The starting design was an 89-residue minibinder against a cupin type-2 domain-containing protein from Eumetazoa. It lay with one strand paired along a target strand, while a long loop, another strand and a helix covered the largely aromatic surface alongside.

Target sequence: MSKEINLQKWDKLNDGVLNDENMAKKLLLMGYHCTKYVFSPGTDFPDHTHNMSKMDAITSGKFLISMYGQQVIMEPGDIVEVPKNTVHNAHVVGSDNVTLFDSYQ

Starting binder: MKRFRVRLVDDEGERDVNIGNLSWEARPADDGSPFIFRVAGRVLSTRQFDRWLFEEYGVTIDTVELESKDVLKVSLSDGSALVIEELPQ

Computed backbone of the complex, before any changes:
């Protein structure tokens, strides 16, 4: 019935130093190929869906994701699952760029 | 109709280029990627644009950076970058 945002935090012991290389490696080990994006402050993605499940992961900045009537602010190292056909929105908060790994299987 | 200026940037400098009238839009593609690219009469997601670049030029995308609301920088596997700027109307 009630769904919750699946947020995974960076675990330095198992994942190593948080950086772009290690994030891409972790996503690949999870079975995801990714593309790296950098979004400037104020970047906004209004409500949408996509036909593939994906993982959104960031290594810099703060990225607000809303889905299921809930919100999380992603911090560096966070990975959020966005299932296919799920309405969500997102935007860059704060004054720093967001480095985001958009992943797919 | 929106107009775009495309520059190729490498270690020798930068120059204007015309790569199939390349443009972009910050609009989520069906595959979940955050940009649509228009090139050579086609409408492509970032993943599809990456494949097109490989087939046409032998390079792949390293990073896609939205530098401002008008400027997208696509860094490529050979160390060069495409800087794709939407011009004022």
């Amino acid at each position: 019935m009630s769904k919750e945002i699946n947020l995974q935090k960076w675990d330095k012991l198992n994942d190593g130093v948080l950086n772009d290389e290690n994030m891409a490696k972790k996503l690949l080990l999870m079975g995801y190929h990714c593309t790296k994006y950098v979004f400037s402050p104020g970047t906004d993605f209004p409500d949408h869906t996509h036909n593939m499940s994906k993982m959104d992961a960031i290594t810099s900045g703060k990225f607000l994701i809303s889905m299921y009537g809930q919100q999380v602010i992603m911090e560096p190292g966070d990975i959020v699952e966005v299932p296919k056909n799920t309405v969500h929105n997102a935007h860059v908060v704060g004054s720093d760029n967001v480095t985001l790994f958009d992943s797919y299987q | 109709m929106k107009r775009f200026r495309v520059r190729l940037v490498d270690d020798e400098g930068e120059r204007d280029v015309n790569i199939g009238n390349l443009s972009w839009e910050a609009r989520p593609a069906d595959d979940g990627s955050p940009f649509i690219f228009r090139v050579a009469g086609r409408v492509l997601s970032t993943r599809q644009f990456d494949r097109w670049l490989f087939e046409e030029y032998g390079v792949t995308i390293d990073t896609v950076e939205l530098e401002s609301k008008d400027v997208l920088k696509v860094s490529l596997s050979d160390g060069s970058a495409l800087v794709i700027e939407e011009l004022p109307q």

Every structure and every effect on binding here was a computational prediction, not a measurement.

In the pairing strand, binder V64 and L66 made backbone hydrogen bonds along target K36, V38 and S40. Binder P34 and F35 rested on target Y37 and F39, and the loop from P28 to G32 reached target H48, N51 and K54. Each step altered the best binder so far, called the parent. Below, residues belong to the binder unless marked as the target's.

Step 1 was P28Q/T46M. P28 lay against target H48, and T46, in the helix, hydrogen-bonded to target Y37. Under this pair, predicted affinity moved downward. Both new side chains kept their partners, but M46 lost the hydrogen bond. Methionine's bulk or the loss of proline's stiffness may have been responsible.

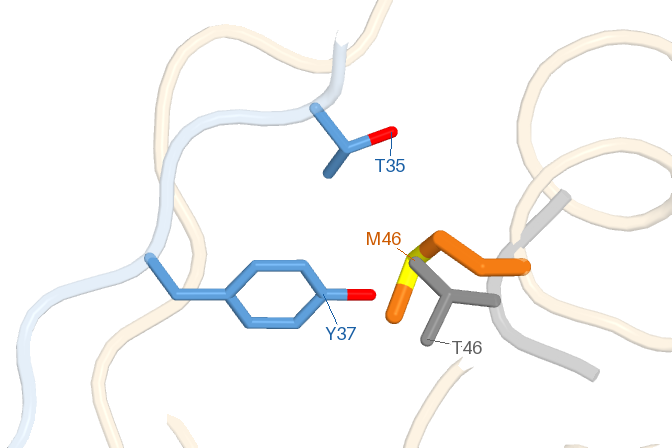
T46M beside target T35 and Y37, with the old side chain gray, the new one orange and target residues blue. Throughout, dashed lines are the polar contacts of just the one model drawn; the description keeps to bonds found in a majority of the models.

Step 2, G32N/V64Q/L66V, changed the glycine whose backbone bonded to target K54, plus both residues pairing with the target strand. For this variant, the modelled strength of binding shrank sharply. The binder could not be placed reliably, leaving no contacts to interpret. One possibility is that polar glutamine suited the spot beside target Y37 poorly.

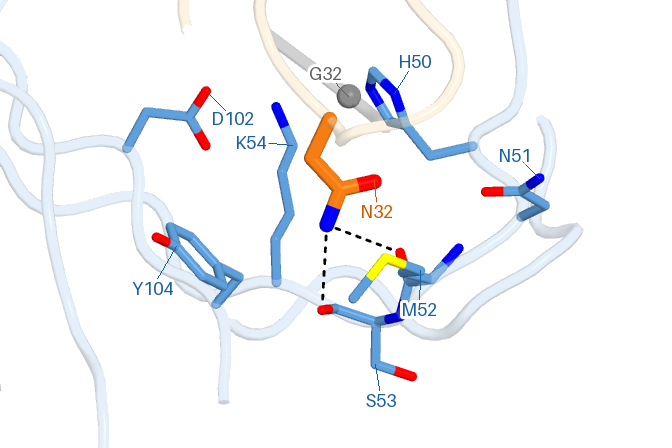
G32N with target H50, N51, M52, S53, K54, D102 and Y104.

Step 3 tried G32M/E65L/S68Y. G32 bonded to target K54, E65 leaned on target V38, and S68 had no lasting partner. After these substitutions, the binder showed a large predicted loss in affinity relative to the parent. M32 packed against target M52, K54 and Y104, but the loop's backbone bonds to target K54 and N51 disappeared. L65 stayed on target V38, and Y68 grazed target S40. A disturbed loop may have contributed.

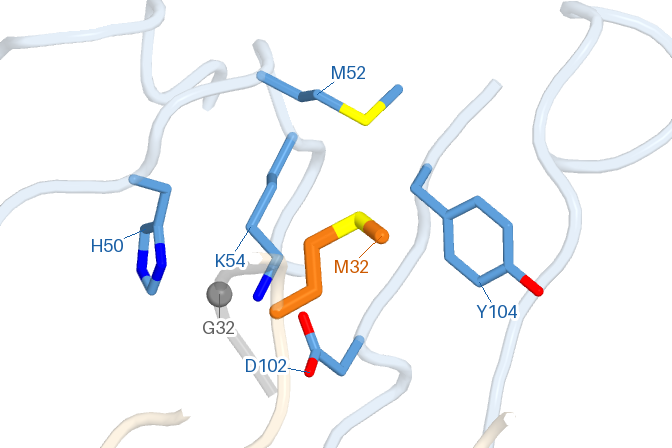
G32M among target H50, M52, K54, D102 and Y104.

In step 4, T46V/D62E/V64I, the threonine and valine both sat on target Y37, while D62 brushed target K36. Computed affinity hardly moved. I64 preserved the strand pairing, E62 stayed peripheral, and V46 packed without a hydrogen bond. That bond therefore looked dispensable, at least with a side chain shaped like threonine.

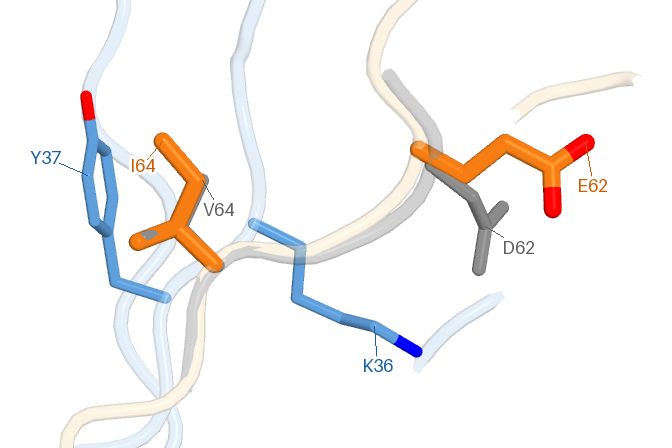
V64I and D62E next to target K36 and Y37.

Step 5 made E67V/S68N at the end of the pairing strand, where E67 skimmed target S40 and S68 made no steady contact. The predicted strength of binding grew, and this variant became the parent. Both new residues only grazed target S40, so their contacts did not explain the gain.

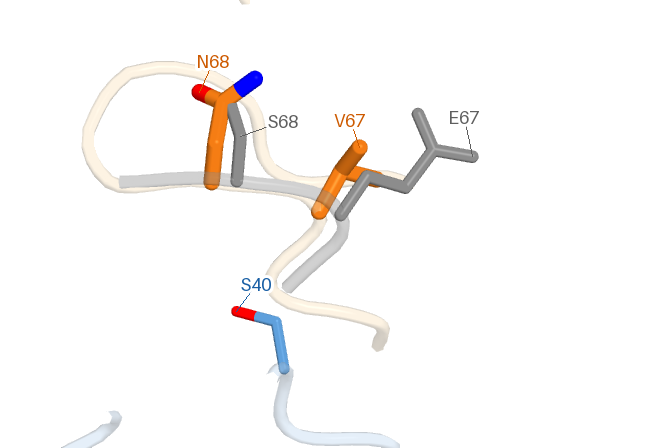
E67V and S68N near target S40.

Step 6 was R51E/T63V/V67P. R51 had no regular partner, T63 rested on target K36, and V67 brushed target S40. Afterward, the binder showed rough parity with the parent in predicted affinity. V63 added packing on target Y37 and the P67 backbone bonded to target S40, evidently without net benefit. The parent stayed.

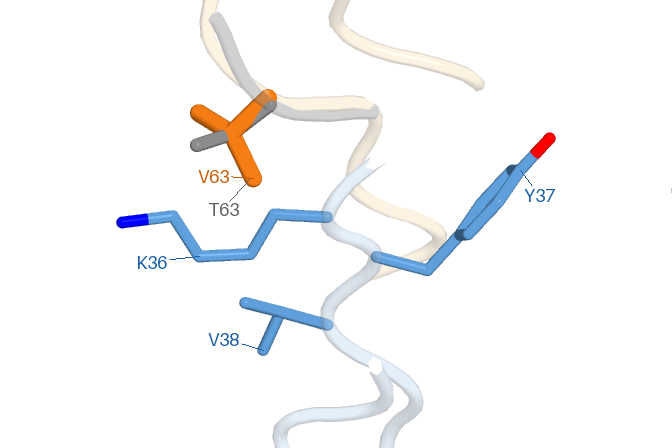
T63V alongside target K36, Y37 and V38.

Step 7, R27L/R51K/V64I, replaced two arginines outside the interface and the valine on target Y37. Under these substitutions, expected affinity stayed about level. L27 and K51 found no partners, and I64 kept valine's contacts, as might be expected of another beta-branched, strand-friendly residue.

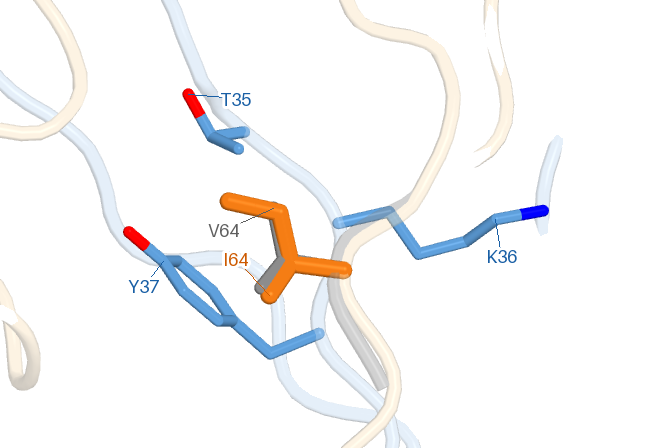
V64I with target T35, K36 and Y37.

Step 8 brought T63D/V64L to neighbors that packed on target K36 and Y37, respectively. For this variant, computed binding strength shrank. Those contacts and the strand pairing survived, and P28 even reached target F45, so the contacts offered no explanation. Aspartate and leucine both lack beta branching, however, and may have supported the strand less well.

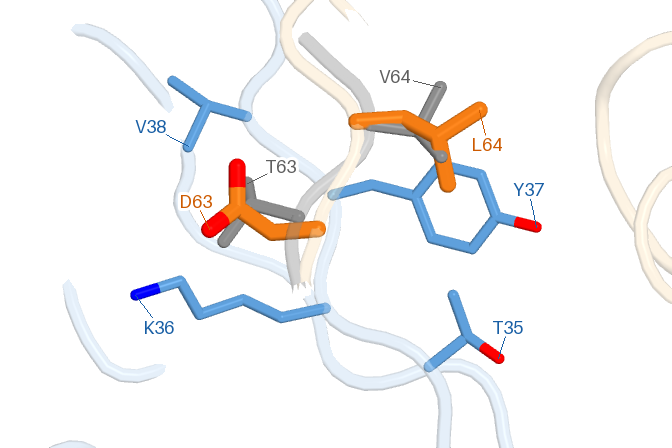
V64L and T63D opposite target T35, K36, Y37 and V38.

Step 9 was S33E/V64I. S33 lightly touched target Y37 and D102, and V64 paired with the target strand. After the change, the binder showed a predicted loss in affinity. I64 held its contacts, while E33 grazed only target D102. Since V64I had been tolerated in other combinations, the likelier cause was glutamate's negative charge near that aspartate.

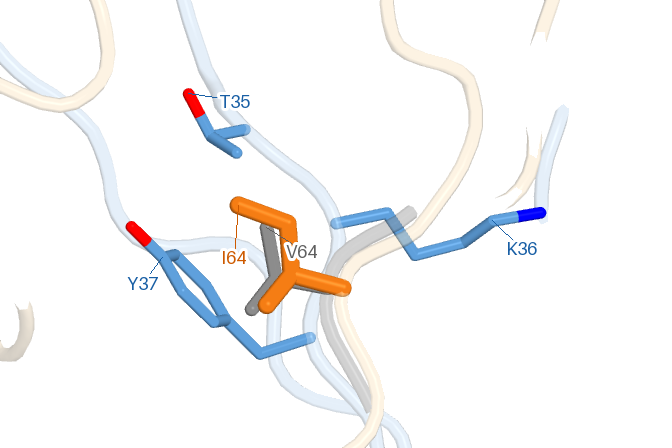
V64I beside target T35, K36 and Y37.

Step 10, D30L/G32Q/L66W, replaced residues whose backbones bonded to target N51, K54 and V38, respectively. Modelled affinity remained about where it was. Both loop bonds vanished and P34 left target F45, while W66 kept its backbone bond and spread over target F39, T43 and F45. The tryptophan's packing may have offset the loop's losses, but nothing was carried forward.

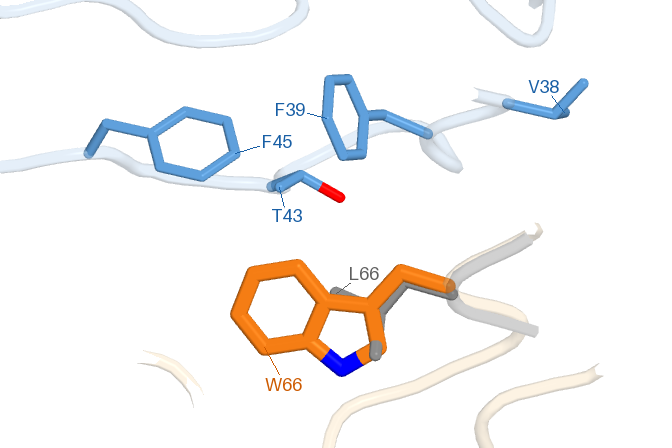
L66W with target V38, F39, T43 and F45.

Step 11 tried A26Q/R27E/D62E. Neither A26 nor R27 had a steady partner, and D62 brushed target K36. For this variant, the predicted strength of binding grew, making it the new parent. Q26 hydrogen-bonded to the backbone of target D44 and lay against target F45, whereas E27 and E62 gained nothing. Glutamine's longer reach was the most plausible reason, though it was not tested alone.

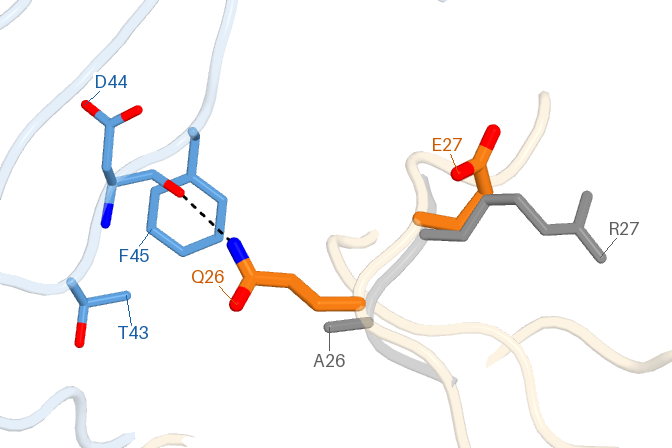
A26Q and R27E with target T43, D44 and F45.

Step 12, A29V/E62L, changed residues in glancing contact with target H50 and K36, respectively. After it, the binder's computed affinity was on a par with the parent's. Both contacts remained faint, suggesting that these edge positions gave hydrophobic side chains little to grip.

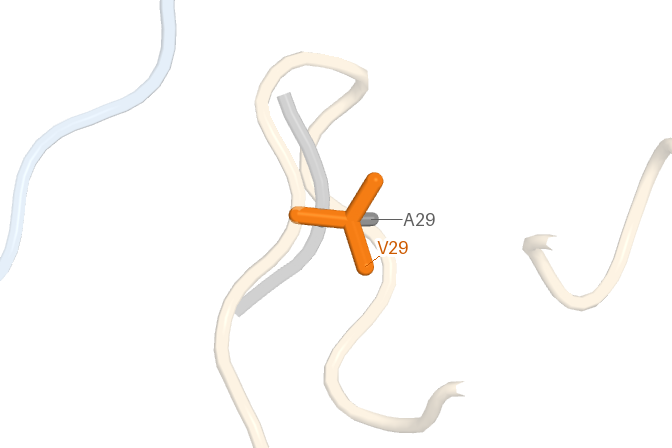
A29V, with no target residue close enough to be drawn.

Step 13 was Q26K/V67L. Q26 engaged target D44 and F45, and V67 skimmed target S40. Under this pair, predicted affinity barely shifted, and the new residues reproduced those contacts. Lysine, like glutamine, carries a hydrogen-bond donor on a flexible carbon stem, which probably let it do the same job.

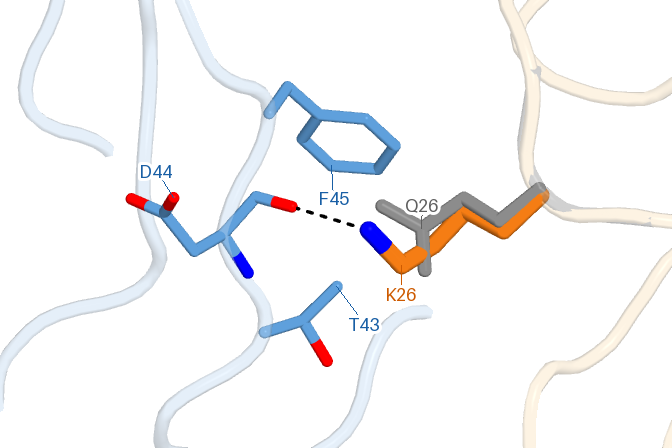
Q26K beside target T43, D44 and F45.

Step 14 made Q26Y/D31L/R47S. Q26 bonded to target D44, D31 brushed target H50, N51 and M52, and R47 lay on target Y104. For this variant, expected binding strength shrank greatly. Y26 packed on target F45 and P46 without the hydrogen bond, L31 grazed only target M52, and S47 scarcely reached target Y104. P28 gained a backbone bond to target H50, but D30 lost its bond to target N51 and P34 left target F45. Several of these losses may have added up.

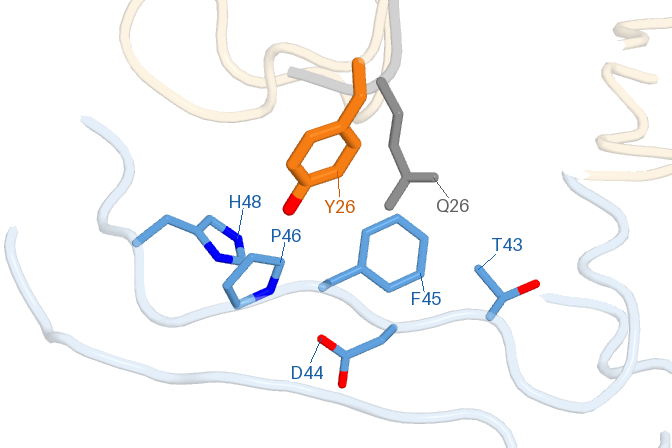
Q26Y with target T43, D44, F45, P46 and H48.

Step 15, S33M/Q48E, changed the serine near target Y37 and D102, and a helix residue with no steady contact. After these substitutions, predicted affinity fell below the parent's. M33 packed among target Y37, F39, F45, L100 and D102, with a backbone bond to the last, and F35 reached target F45. However, P28, G32 and P34 lost their holds on target H48, K54 and Y37, respectively. With E48 still out of contact, methionine may have made room for itself by displacing the loop.

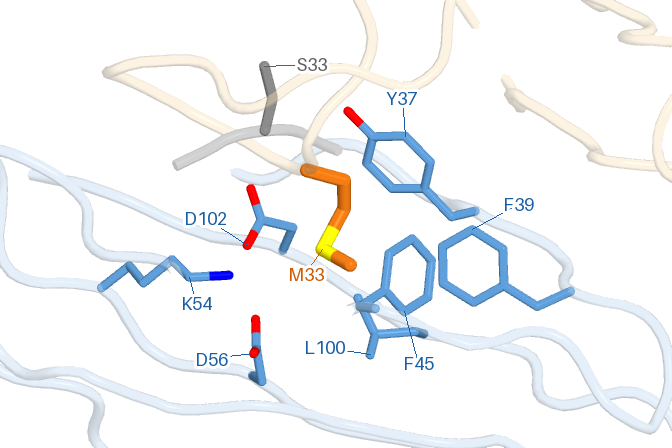
S33M among target Y37, F39, F45, K54, D56, L100 and D102.

Step 16 was D30S/V67K. D30 shared a backbone bond with target N51, and V67 lightly touched target S40. Modelled affinity was essentially unmoved. K67 remained peripheral and S30 kept the bond, presumably because it relied on main-chain atoms.

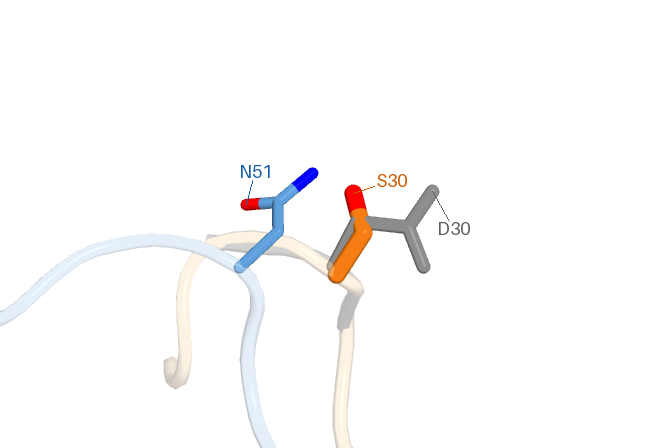
D30S next to target N51.

The best design overall came from step 11. It carried A26Q/R27E/D62E/E67V/S68N, had a confidently modelled interface, and was predicted to bind far better than the start.

Final binder: MKRFRVRLVDDEGERDVNIGNLSWEQEPADDGSPFIFRVAGRVLSTRQFDRWLFEEYGVTIETVELVNKDVLKVSLSDGSALVIEELPQ

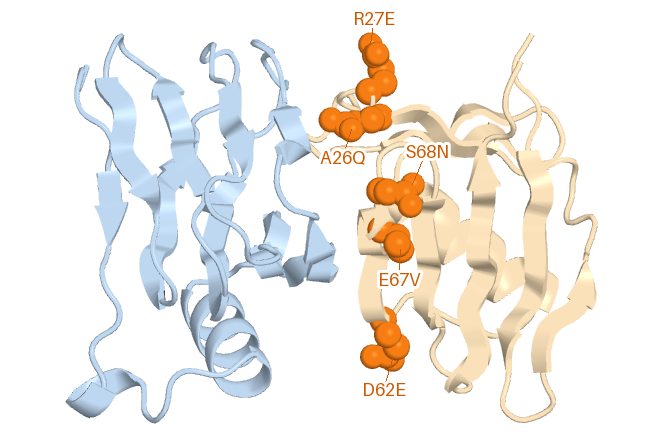
The final complex, with the target pale blue, the binder pale orange and side chains that differ from the start as orange spheres.

Against this target, the predictions favor a binder strand whose positions 64 and 66 bond through the backbone to target K36, V38 and S40, with beta-branched residues at 63 (threonine or valine) and 64 (valine or isoleucine). Beside it, they favor covering the target's aromatics: P34, F35 and a compact residue at 46 around target Y37 and F39, P28 on target H48, and R47 on target Y104. Position 26 appears to want a long hydrogen-bond donor, glutamine or lysine, that crosses target F45 to reach the backbone of target D44. V67 and N68 were favored together, although 67 accepted varied replacements.

The warnings all come from combined substitutions, so they are tentative. The predictions argue against giving up beta branching at 63 and 64, putting an acidic or bulky residue at 33, shortening R47, or replacing G32 without adding packing elsewhere. New contacts looked most useful when the existing ones stayed in place.